Designing a minibinder against an Actinomycetes DUF222 protein

The target was a DUF222 domain-containing protein from Actinomycetes.

Target sequence: MTELATYEQQNMPAVPDGTGPTQAGESAMEKWAREARVISQVAESISKTSFAGALRGKPDEVTAVILAGNELGLKPMASLKAVDIIQGTPALRAHAMRGLVQAHGHEIELVESTSEHCVMRGRRKGSEAWQEVRWDLDRAAQLGLTDKSEWKKQRQTMLVARATGELCRLIASDVLHGMPYVAEELSGVAHAEIVPDRPALNIADLGGKDGAA

Starting binder, 74 residues: SIEEIKEIYKGLDKAFKKFSKKNDEEGEELIDEALEYLLKFLKAEEEDEDEEDEELEELKKKYLKKIKEYLNKL

This is the structural model for those sequences.
Amino acid sequence: MTELATYEQQNMPAVPDGTGPTQAGESAMEKWAREARVISQVAESISKTSFAGALRGKPDEVTAVILAGNELGLKPMASLKAVDIIQGTPALRAHAMRGLVQAHGHEIELVESTSEHCVMRGRRKGSEAWQEVRWDLDRAAQLGLTDKSEWKKQRQTMLVARATGELCRLIASDVLHGMPYVAEELSGVAHAEIVPDRPALNIADLGGKDGAA
Amino acid sequence: SIEEIKEIYKGLDKAFKKFSKKNDEEGEELIDEALEYLLKFLKAEEEDEDEEDEELEELKKKYLKKIKEYLNKL
């Protein structure tokens, strides 16, 4: 982590983390408990609306998602779209993890993406060194992943999700805190179709599809 | 004011139904802004136990105004 990123982390202003009139000497646990109570009031209402999606009628899970997102600086709607609960544990979806890391100033590029492999590279803010991650079917097979349903149906998406999680951990683990694995890694389920970027280099020469939208 | 909060939730629910059906990211961002201020308002309400602190009352008024501004854009 660069000195600037460390400074910003140590001096995180403006993000609701117990901000507002706070008594001097309040412990971190007391502030957290107060935030959870306030968030649960909003979560109760959200859980009754169509916006809660799969969490409709589950205010405790809506609360957990909003709390987890709040720790990362995400607003409630963004949290509901970005975070899943996997076996009681909040986890970021791959596209949201990429967005969060990029929002902190780090660079991420999808270099190549096909149904057989994914190459991503990233660079920590302030570093000139690029780090590269490759996921392919041989690597997934060694881990026993290729026999699973989503790996048969959504292979390209699952490769991108694995590469995203690994790359983000390499360049920005400090941003991820308690959610270092993408939801797709924990659940084995693809979330939202990922539209890969279209590198100009790959359009004509490689014969595979590897572009954006 | 419980009644104001209920009206805000009703407005948010209508906005949720309108914008989630359209996949409108701009509308969802406006809802997020309204929710952020609602959370700030609720924190201030919890700390101001009725009366007392004129700065908190002014802050609560500002938050309510912001919530309504964002809801009006929806």

Every structure and outcome here was predicted by computer, and none was confirmed by experiment.

Round 1. Modeling suggested that, upon Tyr9→Arg/Ser20→Lys, the binder lost affinity for the target. Both positions lay on its first helix, where Tyr9 had rested against the target's Ser45 and Ser20 had grazed Ser50. The mutant could not be placed confidently, leaving the role of each new positive charge unclear.

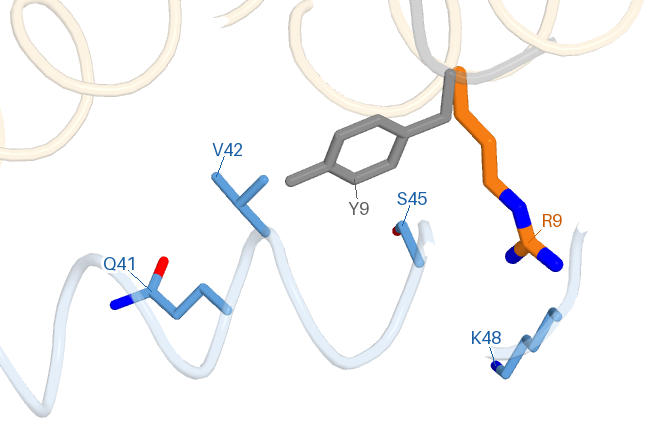
Tyr9→Arg overlaid on the earlier pose near the target's Ser45 and Lys48, with the old side chain in gray, the new in orange and target residues in blue. In every panel, a dashed line is a polar contact in that particular model; only those that persist from model to model count as bonds in the text.

Round 2. The Glu33→Arg/Leu56→Met mutant was expected to bind less avidly than the running best. On the second helix, Glu33's salt bridge to the target's Lys75 gave way to two neighboring positive charges, a likely source of repulsion. Position 56, on the third helix, made no lasting contact either way. The binder shifted, losing hydrogen bonding from Asp32 to the target's Ala78 and a salt bridge from Lys43 to Glu35.

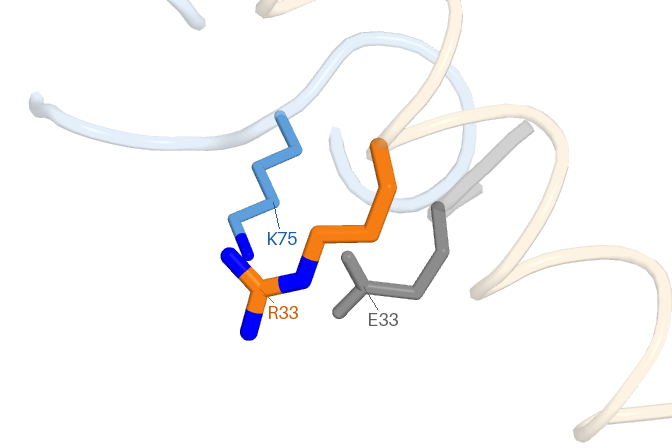
Glu33→Arg beside the target's Lys75.

Round 3. Compared with the running best, the binder carrying Phe16→Glu/Glu25→Asp showed a large loss of predicted affinity. Phe16 had packed against the target's Phe51, while Glu25 only brushed Lys81. No reliable pose emerged. Trading an aromatic contact for a charge seemed the likelier cause, though the mutations were not separated.

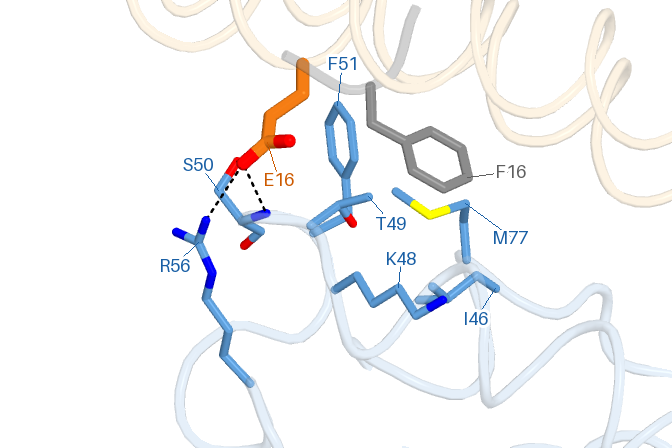
Phe16→Glu near the target's Ser50, Phe51 and Met77.

Round 4. With Tyr9→Arg alone, modeling suggested that the binder roughly retained its affinity. In a shifted pose, arginine hydrogen-bonded to the target's Ser45 but approached the like-charged Lys48, effects that may have canceled. The mutation was not kept, and the result implicated Ser20→Lys, or the combination, in round 1.

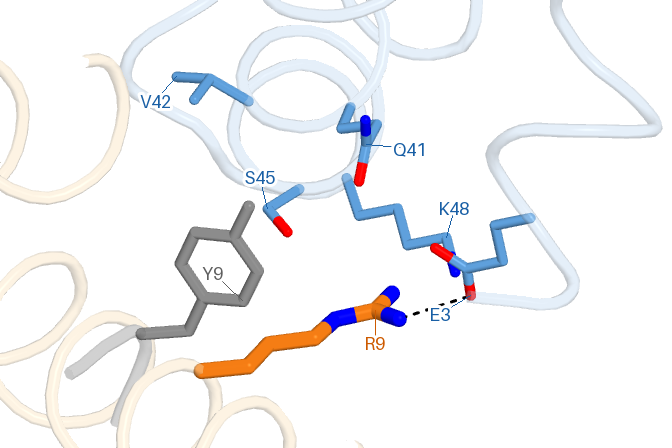
Tyr9→Arg with the target's Ser45 and Lys48.

Round 5. The Tyr9→Gly/Leu39→Met mutant was predicted to bind less tightly than the running best, and its pose was uncertain. Glycine removed the ring that met the target's Ser45 and may have loosened the helix. Methionine replaced a leucine nestled against the target's Val38, Ile39 and Val42. Either could have been responsible.

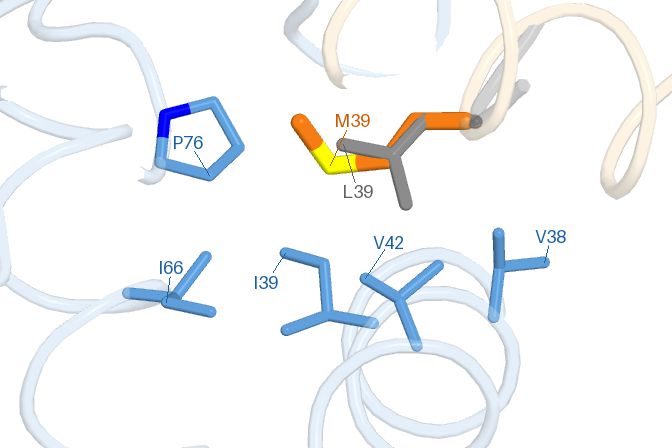
Leu39→Met overlaid on the earlier pose, by the target's Val38, Ile39 and Val42.

Round 6. Against the running best, the binder carrying Leu42→His showed a large gain in predicted affinity. This second-helix leucine had leaned on the target's Val38. Histidine instead packed against Val42 and hydrogen-bonded to Gln41, suggesting that the spot rewarded a polar group. The binder also shifted: its Lys43 lost the salt bridge to Glu35, but its Asp13 gained hydrogen bonding to the target's Ser50, which Lys17 now touched too. This became the running best.

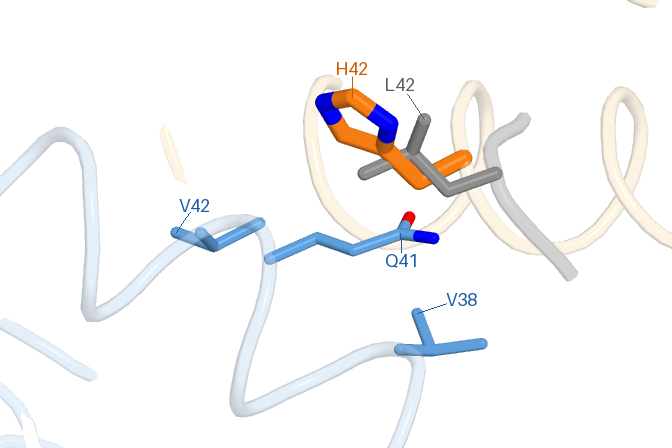
Leu42→His among the target's Val38, Gln41 and Val42.

Round 7. Modeling suggested that, upon Glu36→Met/His42→Asn, the binder gained affinity. Met36 lay against the target's Lys75 and Pro76, as the glutamate had, perhaps better matching the proline ring and the lysine's hydrocarbon stem. Asn42 gave up the hydrogen bond and only skimmed the target's Val38, Gln41 and Val42. The contacts did not clearly explain the gain or which mutation supplied it. Both were carried forward as the running best.

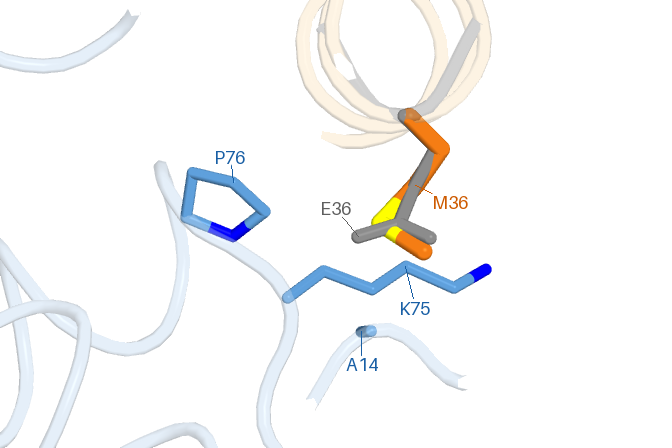
Glu36→Met by the target's Lys75 and Pro76, with the old binder overlaid on the new pose.

Round 8. The Leu39→Asp mutant was expected to bind far less avidly than the running best. Leu39 had sat against the target's Met12, Val38, Ile39 and Val42, and without it the model found no convincing pose. A short, charged side chain probably suited this greasy patch poorly, since burying a carboxylate strips away its water.

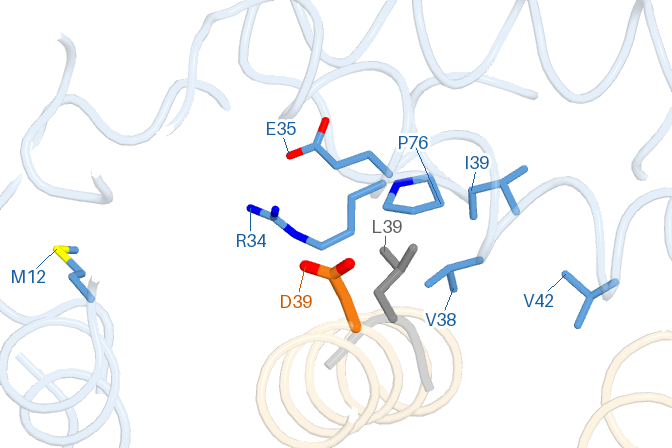
Leu39→Asp facing the target's Met12, Val38, Ile39 and Val42.

Round 9. Relative to the running best, the binder carrying Asn42→Met showed a loss of predicted affinity. Both side chains made only glancing contact with the target's Val38, Gln41 and Val42, so the contacts offered no explanation. Together with round 6, the result hinted at a preference for polar residues here.

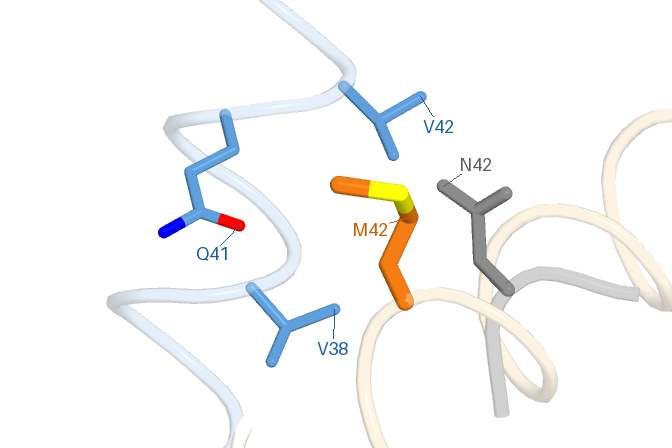
Asn42→Met near the target's Val38, Gln41 and Val42.

Round 10. Modeling suggested that, upon Glu28→Asp/Asp32→Asn, the binder lost much of its affinity. On the second helix, Glu28 had formed a salt bridge with the target's Lys81, and Asp32 had hydrogen-bonded to the backbone of Met77 and Ala78. The mutant had no dependable pose. Shortening one acid or neutralizing the other could each have undermined this polar anchor.

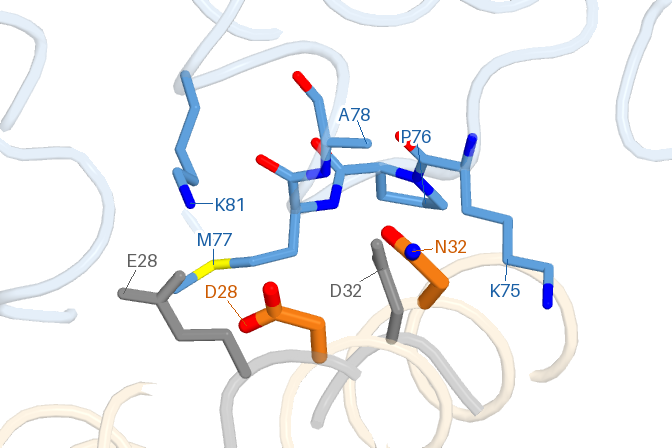
Glu28→Asp/Asp32→Asn overlaid on the earlier pose, near the target's Met77, Ala78 and Lys81.

Round 11. The Asp13→Glu/Lys62→Asn mutant was predicted to bind far more weakly than the running best. Asp13 had touched the target's Thr49 and hydrogen-bonded to Ser50's side chain and backbone, whereas the longer glutamate held no stable contact. On the third helix, position 62 lost only a faint touch on the target's Leu4. The pose shifted, and the missing Ser50 bonds seemed the more plausible cause.

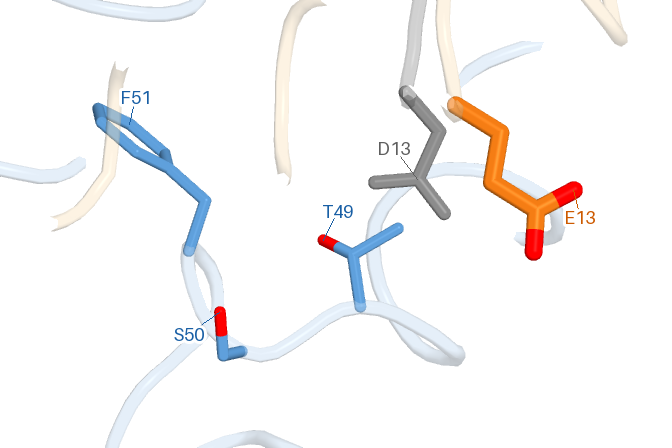
Asp13→Glu beside the target's Thr49, Ser50 and Phe51.

Round 12. Compared with the running best, the binder carrying Tyr9→Phe/Asp32→Glu showed a steep drop in predicted affinity. Phe9 still met the target's Ser45 and added Ile46, while Glu32 preserved the aspartate's packing and its hydrogen bonds to the backbone of Met77 and Ala78. The contacts left the drop unexplained.

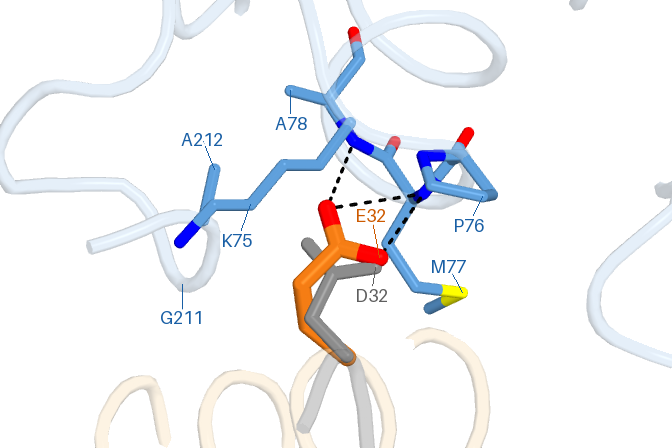
Asp32→Glu with the target's Lys75, Pro76, Met77 and Ala78.

Round 13. Modeling suggested that, upon Glu46→Phe/Leu59→Trp, the binder lost affinity. Phe46, late in the second helix, packed against the target's Arg37 and Val38 but could not keep the glutamate's salt bridge to Arg37. In a shifted pose, Trp59 reached the target's Asn11, Met12 and Pro13, where leucine had made no lasting contact. The extra packing may not have repaid the lost charge pair.

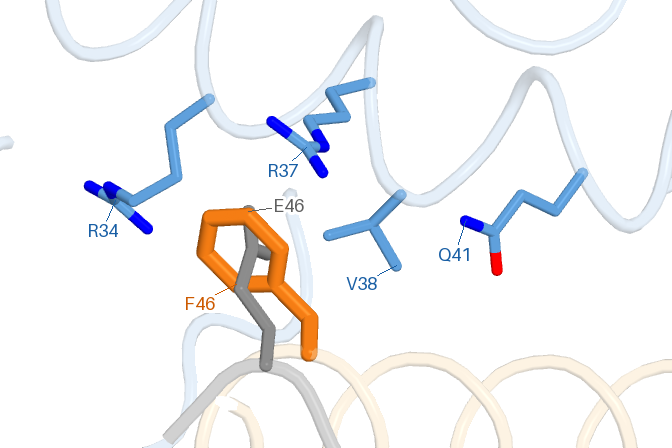
Glu46→Phe near the target's Arg37 and Val38.

Round 14. The Asp32→Lys mutant was expected to bind much less avidly than the running best, and no trustworthy pose was found. Aspartate had accepted hydrogen bonds from the target's Met77 and Ala78 backbone, at the start of a helix, where negative charge is typically welcome. Lysine could not do the same and was probably also repelled by the target's Lys75.

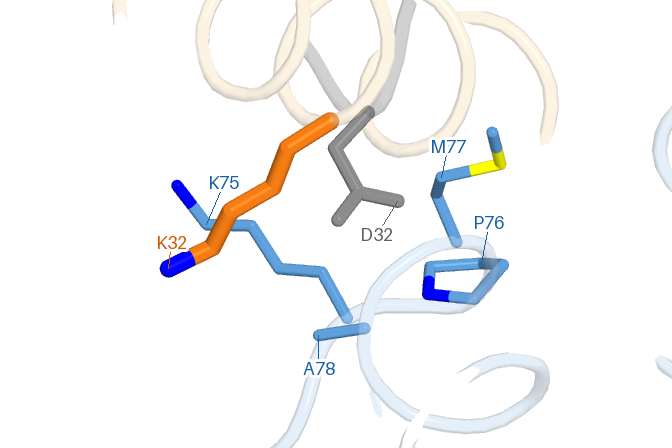
Asp32→Lys overlaid on the earlier pose, by the target's Lys75, Met77 and Ala78.

Round 15. Against the running best, the binder carrying Phe16→Gln/Ala44→Tyr showed a large loss of predicted affinity and could not be positioned with confidence. Phe16 had packed against the target's Ser50, Phe51 and Met77, while Ala44 had no regular partner. As in round 3, losing the ring was the likely cause, though again not isolated.

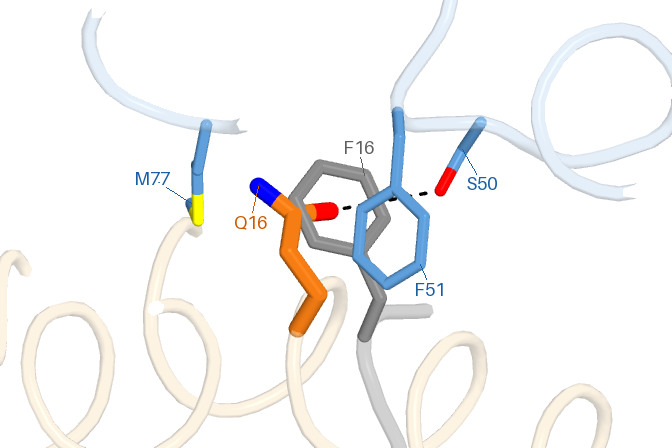
Phe16→Gln near the target's Ser50, Phe51 and Met77.

Round 16. Modeling suggested that, upon Tyr9→Phe/Ala44→Arg, the binder lost much of its affinity. Phe9 touched the target's Val42 and Ile46 as well as Ser45, and Arg44 just grazed Gln23. The binder shifted, and its Glu33 lost the salt bridge to Lys75. Tyr9→Phe also featured in round 12, casting suspicion on the missing hydroxyl, but was never tested alone.

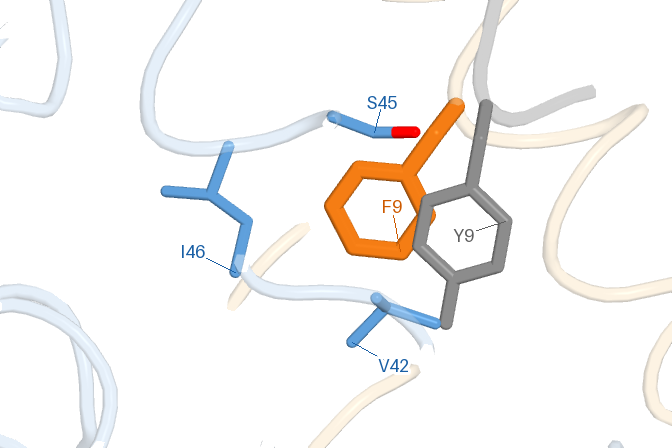
Tyr9→Phe by the target's Val42, Ser45 and Ile46, with the old binder overlaid on the new pose.

The best design overall came from round 7 and differed from the start by Glu36→Met/Leu42→Asn. Its interface was modeled confidently, and its predicted binding was far stronger.

Final binder: SIEEIKEIYKGLDKAFKKFSKKNDEEGEELIDEALMYLLKFNKAEEEDEDEEDEELEELKKKYLKKIKEYLNKL

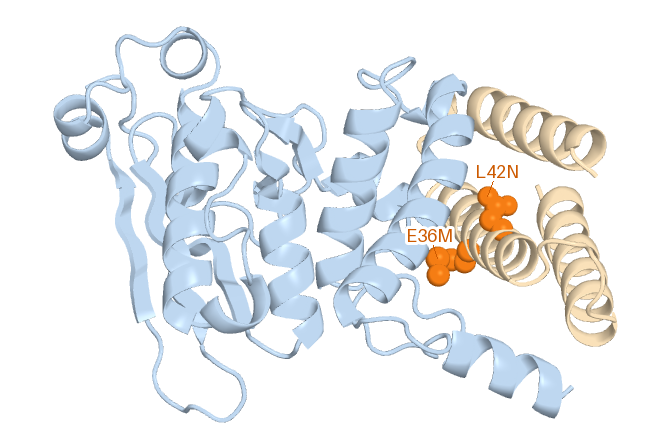
The final complex, with the target in pale blue, the binder in pale orange and the side chains that differ from the start as orange spheres.

For this target, the predictions favored a hydrophobic center: binder Leu39 against the target's Met12, Val38, Ile39 and Val42, and Phe16 against Phe51 and Met77. Around it they favored acids, with Asp32 at the Met77 and Ala78 backbone, Asp13 at Ser50, and Glu28, Glu33 and Glu46 paired with the target's Lys81, Lys75 and Arg37. Binder position 42 did best with polar histidine or asparagine, the latter alongside Met36 on the target's Lys75 and Pro76. Position 9 accepted tyrosine or arginine.

The clearest things to avoid, each predicted from a lone mutation, were aspartate at binder position 39, lysine at 32 and methionine at 42. Paired mutations also argued, less firmly, against polar residues at 16, phenylalanine at 9, and changing the length or charge of the interface acids.